A helical minibinder against a cyclase

The binder covers a mostly helical patch of the cyclase, where phenylalanines and alanines lie among arginines and glutamates, beside a loop carrying a glutamate and a lysine. The binder has 81 residues and faces this surface with two helices.

Target sequence: MATLHIEHSIVDFPLWRAAFGRFAEARRRAGVRAHHVSRPAGDPHYVVVDLEFGSVPEAEAFRTFLAHEVWSTREKSPALAGSPRTLILEPADEDH

Starting binder sequence: PTLREIYEEIAAAFMEAYTAFMSEVARLRRENGGGELEEELRRAAEIADKIFSLFMALYYELYVTITKLEAKERARKGNGN

A model of the two together, with the target as the first chain:
């Protein structure tokens, strides 16, 4: 199990939510099993997204796609402000 | 042109058409003022968003495929000892 953690500034949350919704099918085909959207308390211009994948390679492939093909254009990421910060996370407690 | 270049042209053409379509729908909705055409204009926008969603899903799959082809081509050229 792996999580692609994404956080970045946004111009407007409704605009971001609409854009995020338009990528639902792409997320499913990339192997995203679940998503979680959060906002920092007191900051209406920031978003935190966690995308759950079955594997690190799937998370890495989707992150590379987002960086090269989505976040690089205003039309596909109209609410994006600044540069996204990302992490690919694995469970910290692994069996030996 | 390369497959990567053609692939990017496909996306550019789609985004141009989609953006123009959605801008015109938005303009007509403002002029209509919630009047007689509101349902048709709302439906047109909904359908265009569904087309966008499916396009991006297939665009992602093609991105992955082209990336694999490019990686294999680099490996073939790197084996020229």
């Amino acid at each position: 199990m792996a999580t692609l953690h994404i956080e970045h500034s946004i111009v407007d949350f409704p605009l971001w939510r609409a854009a995020f919704g338009r990528f639902a099918e792409a997320r499913r085909r990339a192997g995203v099993r679940a998503h979680h959207v959060s906002r920092p308390a007191g900051d209406p211009h920031y978003v935190v997204v966690d995308l759950e994948f079955g594997s690190v390679p799937e998370a890495e492939a989707f992150r590379t796609f987002l960086a090269h093909e989505v976040w690089s254009t205003r039309e596909k990421s109209p609410a994006l402000a600044g540069s996204p910060r990302t992490l690919i996370l694995e469970p910290a407690d692994e069996d030996h | 042109p390369t497959l990567r270049e053609i692939y990017e042209e496909i996306a550019a053409a789609f985004m141009e058409a989609y953006t123009a379509f959605m801008s015109e729908v938005a303009r007509l909705r403002r002029e209509n003022g919630g009047g007689e055409l509101e349902e048709e204009l709302r439906r047109a926008a909904e359908i265009a968003d569904k087309i966008f969603s499916l396009f991006m899903a297939l665009y992602y799959e093609l991105y992955v495929t082209i990336t694999k082809l490019e990686a294999k081509e680099r490996a073939r050229k790197g084996n020229g000892n």

All structures and outcomes here are computed, and none comes from an assay. Each trial alters the best design so far and is compared with it. Changed residues belong to the binder, and the partners they touch belong to the target.

1. S53M and Y59N replace a serine hydrogen-bonded to the Arg22 backbone and a tyrosine that lies against Phe65 and bonds to Glu69. With both introduced, predicted affinity falls sharply. No reliable pose emerges, and either lost hydrogen bond could contribute.

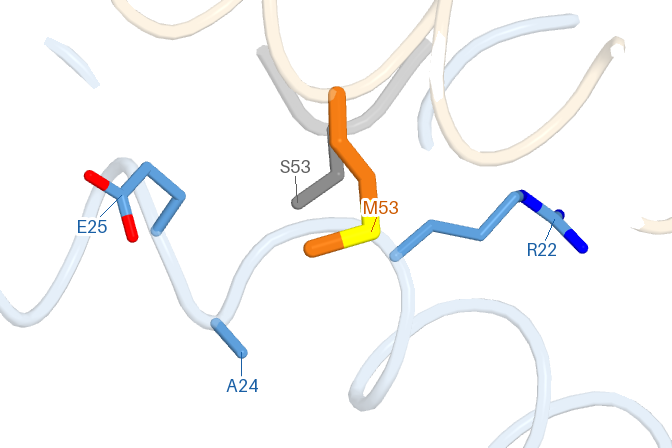
S53M overlaid on the earlier pose, with the old side chain gray, the new one orange, and target Arg22, Ala24 and Glu25 blue. In every panel, a dashed line is a polar contact in that particular model; the discussion ignores those that don't recur across predictions.

2. T19R and Y63V change a threonine that grazes Glu75 and a tyrosine resting on Phe65 and Glu69. The variant is dropped, as it is predicted to bind far worse. Its placement is uncertain, but valine plausibly covers too little of the ring's site.

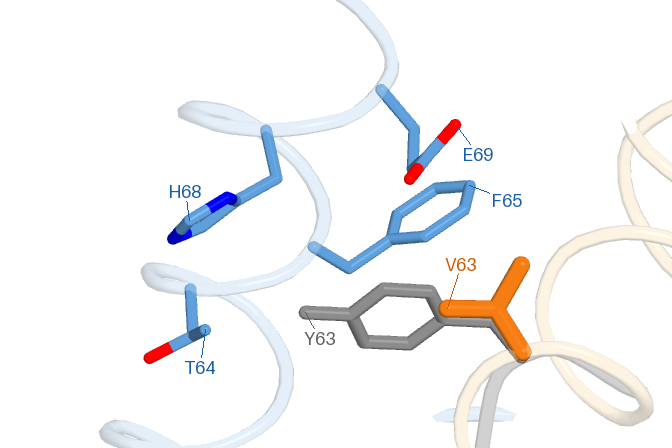
Y63V overlaid on the earlier pose, beside target Phe65, His68 and Glu69.

3. Y18Q and S53A remove a light touch on Arg22 and the hydrogen bond to its backbone, respectively. Applied to the best design so far, they disfavor modelled binding. No dependable pose shows why, though alanine lacks the hydroxyl that made the bond.

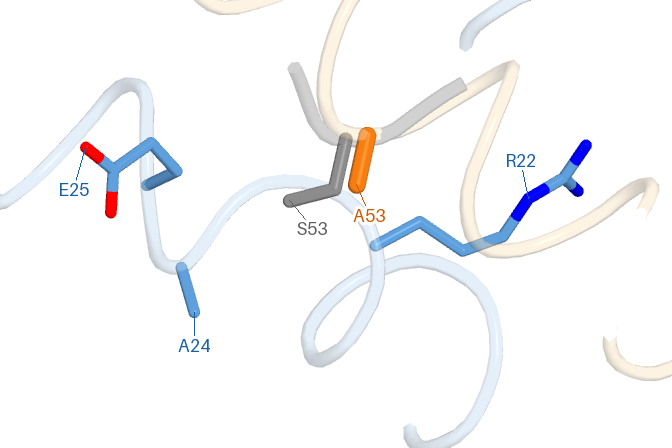
S53A beside target Arg22, Ala24 and Glu25.

4. A11D and D49N replace an alanine that just reaches Lys76 and an aspartate lying against Arg22. Predicted affinity rises, and both are carried forward. Asp11 forms a salt bridge with Lys76, while Asn49 only brushes Arg22. The bridge may outweigh Asp11's closeness to the like-charged Glu69, although neither change is tested alone.

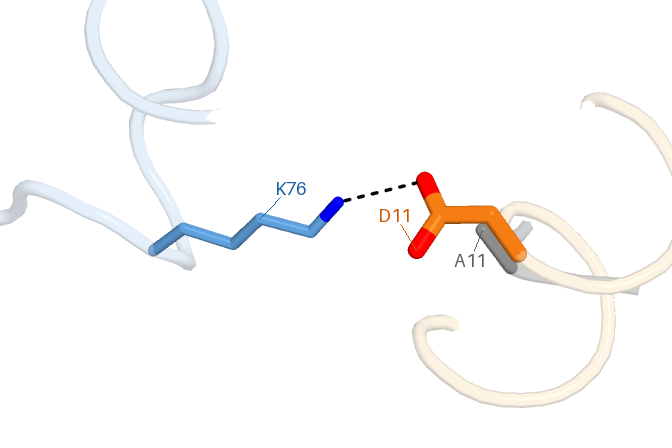
A11D beside target Lys76.

5. F52I and A57F alter a ring set against Arg22 and Phe23 and an alanine tucked against Glu25, Ala26 and Arg29. The variant is discarded, with weaker computed binding. Ile52 misses Phe23, Phe57 misses Ala26, and binder Ser53 loses its backbone bond. The helix may sit differently, at a cost that a new salt bridge from binder Arg4 to Glu69 does not repay.

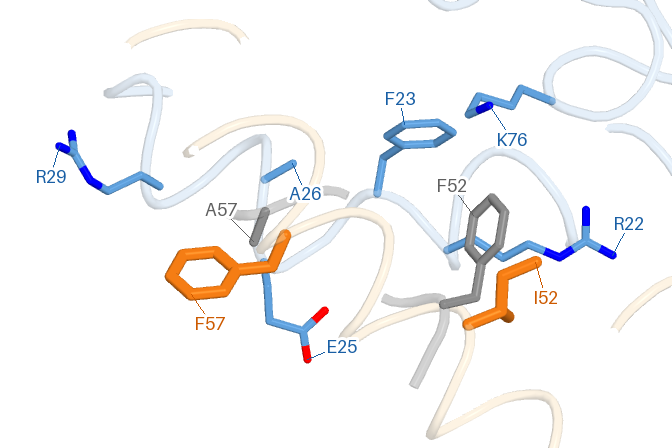
F52I and A57F among target Arg22, Phe23, Glu25, Ala26 and Arg29.

6. D11Y and S53W replace the aspartate paired with Lys76 and the serine bonded to the Arg22 backbone. Together they strongly disfavor predicted binding. The pose is unresolved, but lost charge at 11 and crowding at 53 are both plausible causes.

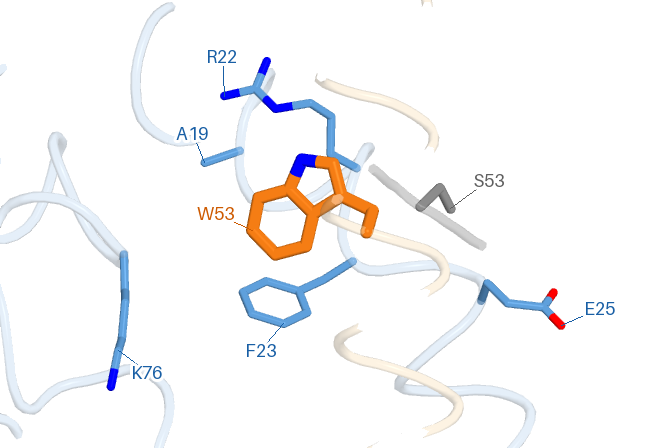
S53W beside target Arg22, Phe23 and Glu25.

7. Y18W and F52Q change the tyrosine skimming Arg22 and the ring on Arg22 and Phe23. With these introduced, computed affinity falls. Trp18 remains marginal, Gln52 meets only Arg22, and binder Met15 leaves Lys76. As with isoleucine, losing Phe23 may matter.

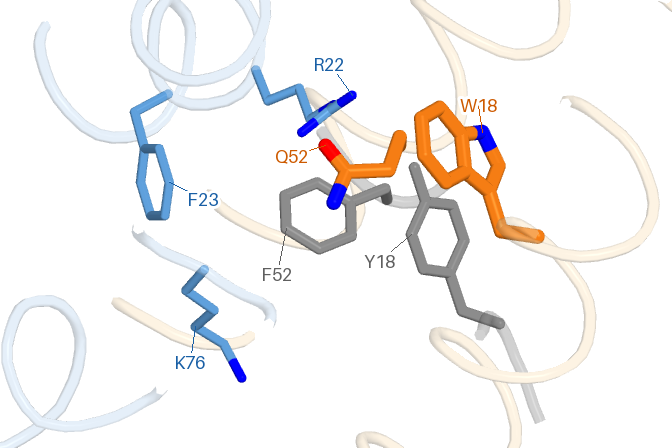
Y18W and F52Q near target Arg22, Phe23 and Lys76.

8. F52L and S53M replace neighbors that contact Arg22, with the phenylalanine also reaching Phe23. The variant is set aside, being expected to bind much worse. It cannot be placed reliably. Methionine at 53 again accompanies a steep loss, though never as the sole change.

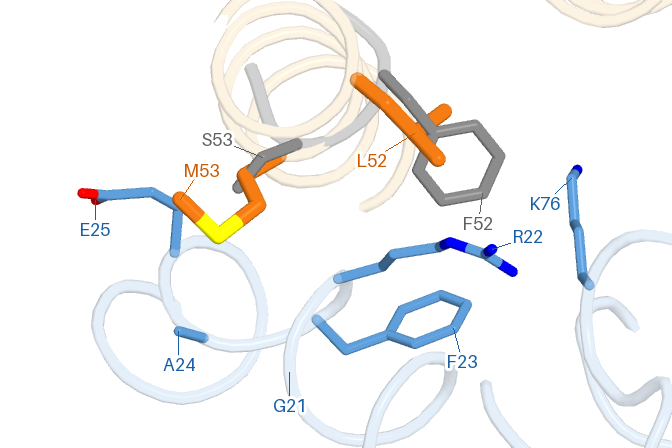
F52L and S53M beside target Arg22, Phe23, Ala24 and Glu25.

9. M15D and N49Y exchange a methionine lying across Glu75 and Lys76 and the asparagine brushing Arg22. Applied together, they heavily disfavor modelled binding. No trustworthy pose results. Aspartate at 15 would give up nonpolar contact and might repel Glu75.

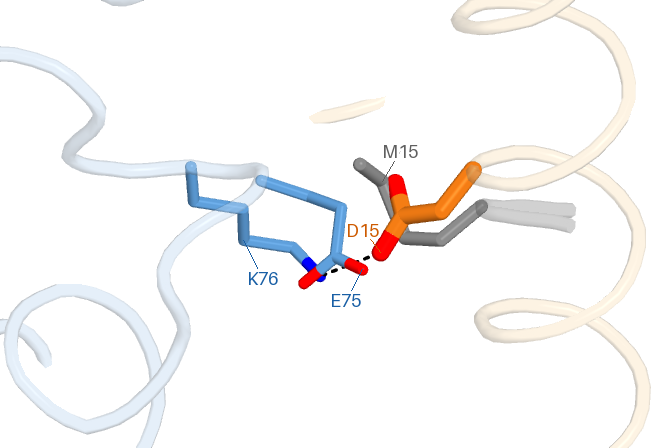
M15D beside target Glu75 and Lys76.

10. D11S and S53D replace the salt-bridge partner of Lys76 and the serine on the Arg22 backbone. Predicted affinity holds about steady, and neither is retained. Ser11 hydrogen-bonds to Lys76, Asp53 lies against Arg22 and bonds to the backbone of Ala24 and Glu25, and binder Arg4 pairs with Glu69. A gain at 53 may offset a loss at 11.

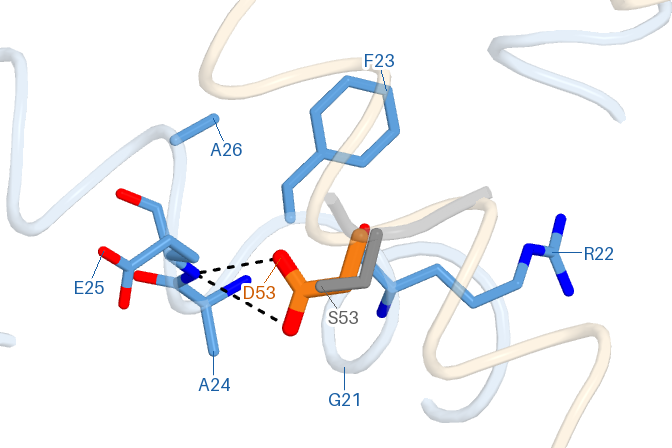
S53D beside target Arg22, Ala24 and Glu25.

11. M56I and A57E change a methionine touching Phe23 and Lys76 and the alanine against Glu25, Ala26 and Arg29. The variant is dropped, with far weaker predicted binding. Its geometry is uncertain. Branched isoleucine may fit poorly, and glutamate could bring both bulk and like charge to Glu25.

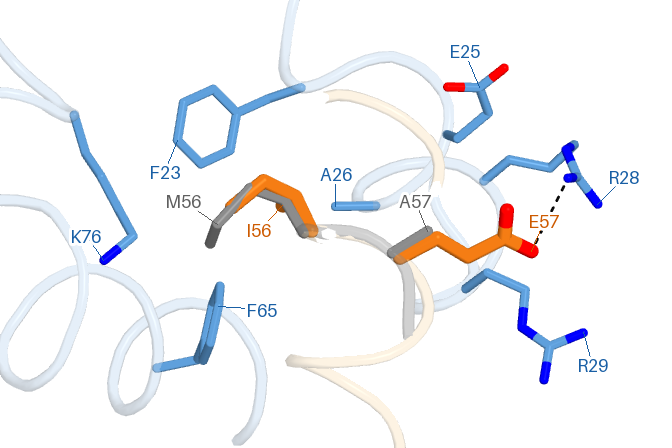
M56I and A57E among target Phe23, Glu25, Arg29 and Lys76.

12. S53Y and Y63W enlarge the serine bonded to Arg22 and the tyrosine covering Phe65 and Glu69. In the best design so far, they strongly disfavor computed binding. Without a credible pose, crowding at either site is only a guess.

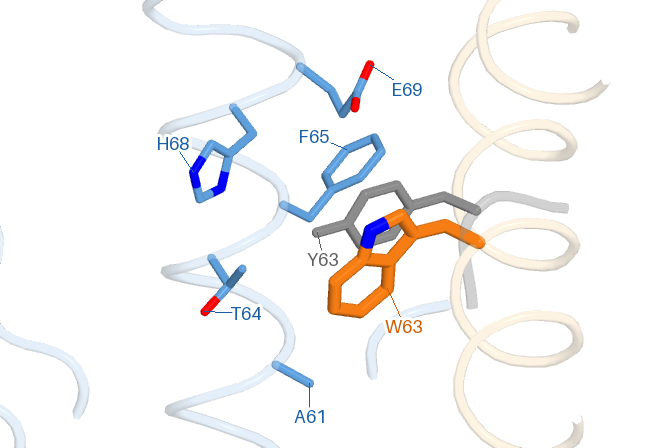
Y63W beside target Phe65, His68 and Glu69.

13. F52D and Y60L remove two rings, the first on Arg22 and Phe23, the second on Ala30, Phe62 and Phe65. With both introduced, predicted affinity falls steeply. No firm pose remains, perhaps because too little nonpolar surface is left to meet the target's phenylalanines.

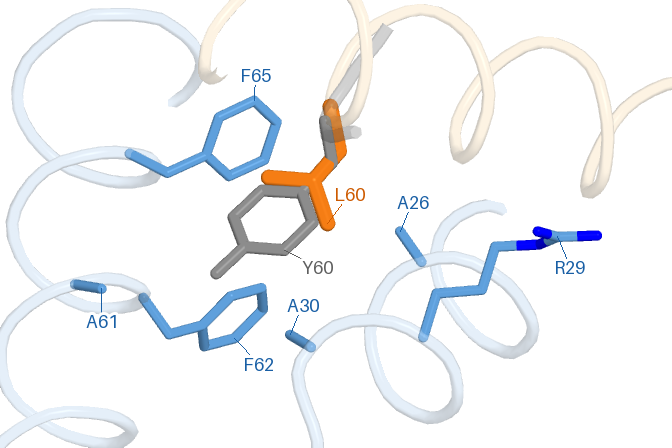
Y60L beside target Ala30, Phe62 and Phe65.

14. S53D and A57G replace the serine on the Arg22 backbone and the alanine against Glu25, Ala26 and Arg29. The variant is kept, as it is predicted to bind far better. Asp53 again bonds to the backbone of Ala24 and Glu25, despite the latter's like charge. Gly57 makes little contact, while binder Leu58 and Tyr60 now reach Arg29. Removing the methyl may let the helix settle closer, but the gain belongs to the pair.

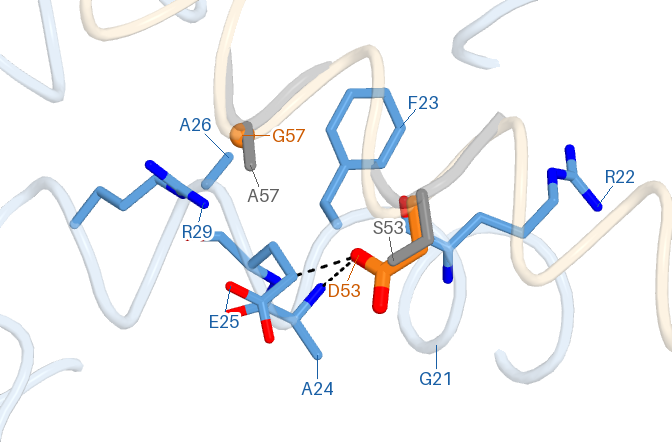
S53D and A57G among target Ala24, Glu25, Ala26 and Arg29.

15. D53E and Y63E alter the aspartate bonded to Ala24 and Glu25 and the tyrosine on Phe65 and Glu69. Applied together, they strongly disfavor predicted binding. The pose is undetermined, though each new glutamate could face a target glutamate and be repelled.

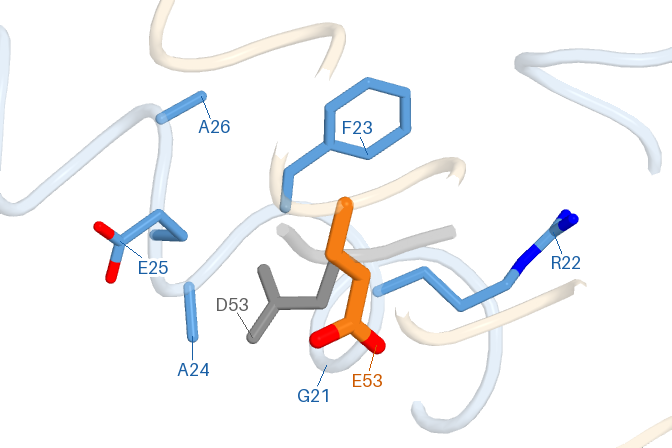
D53E beside target Arg22, Ala24 and Glu25.

16. F52L and D53E change the ring on Arg22 and Phe23 and the same backbone-bonded aspartate. With these introduced, modelled affinity drops sharply. Leu52 loses Phe23, and Glu53 sits against Glu25 with neither backbone bond. The extra methylene probably carries the carboxylate past its partners while leaving the repulsion.

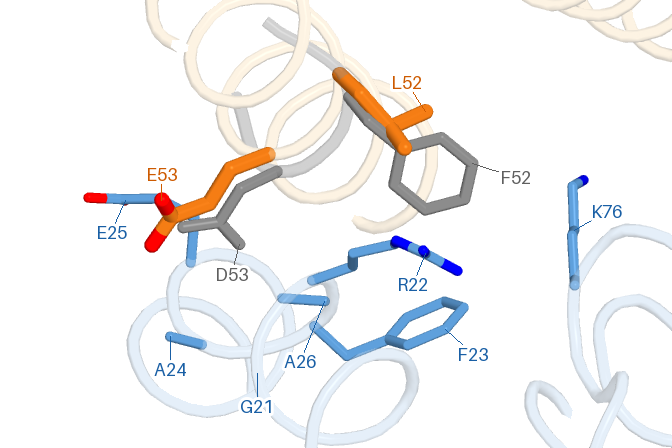
F52L and D53E beside target Arg22, Phe23, Ala24 and Glu25.

17. N49D and L54H replace an asparagine now resting on Arg22 and a leucine against Glu25. The variant is kept, with better predicted binding. The restored Asp49 forms a salt bridge with Arg22, and His54 stays on Glu25. Elsewhere, binder Tyr7 bonds to Glu69, and binder Glu8 no longer lies near that like charge. Better charge matching is a likely reason, though the two changes cannot be separated.

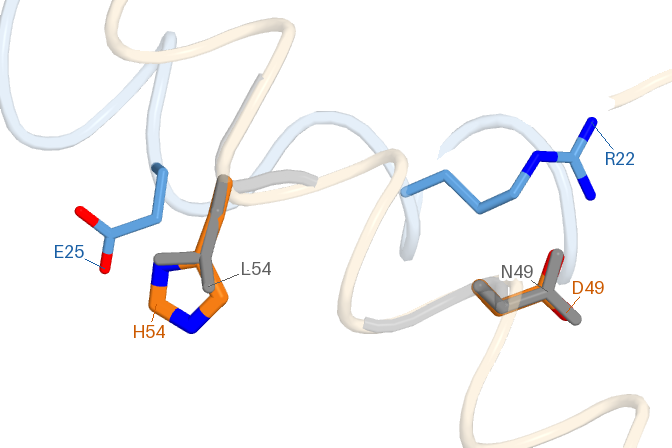
N49D and L54H beside target Arg22 and Glu25.

The best design overall comes from trial 17. It differs from the start by A11D, S53D, L54H and A57G, and is predicted to bind far better, through a confidently modelled interface.

Final binder sequence: PTLREIYEEIDAAFMEAYTAFMSEVARLRRENGGGELEEELRRAAEIADKIFDHFMGLYYELYVTITKLEAKERARKGNGN

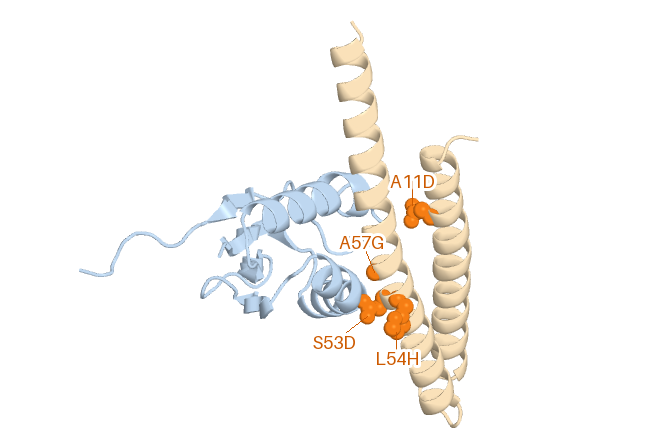
The final complex, with the target pale blue, the binder pale orange, and side chains that differ from the start as orange spheres.

The predictions favor a binder that covers the target's Phe23, Phe62 and Phe65 with large aromatic or nonpolar side chains: Phe52, Met56, Tyr59, Tyr60 and Tyr63. Around them, binder Asp11, Asp49 and Glu61 pair with target Lys76, Arg22 and Arg29, respectively, while binder Met15 lies on the loop. Near target Ala24 and Glu25, the preferred combination is a short aspartate at 53 to bond with the backbone, glycine at 57 for close approach, and histidine at 54.

Because changes come in pairs, cautions about single positions are inferences. The predictions argue against giving up the rings at 52, 59, 60 and 63, placing long or bulky side chains at 53 or 57, and adding acids at 15, 57 or 63, where they would face the target's glutamates.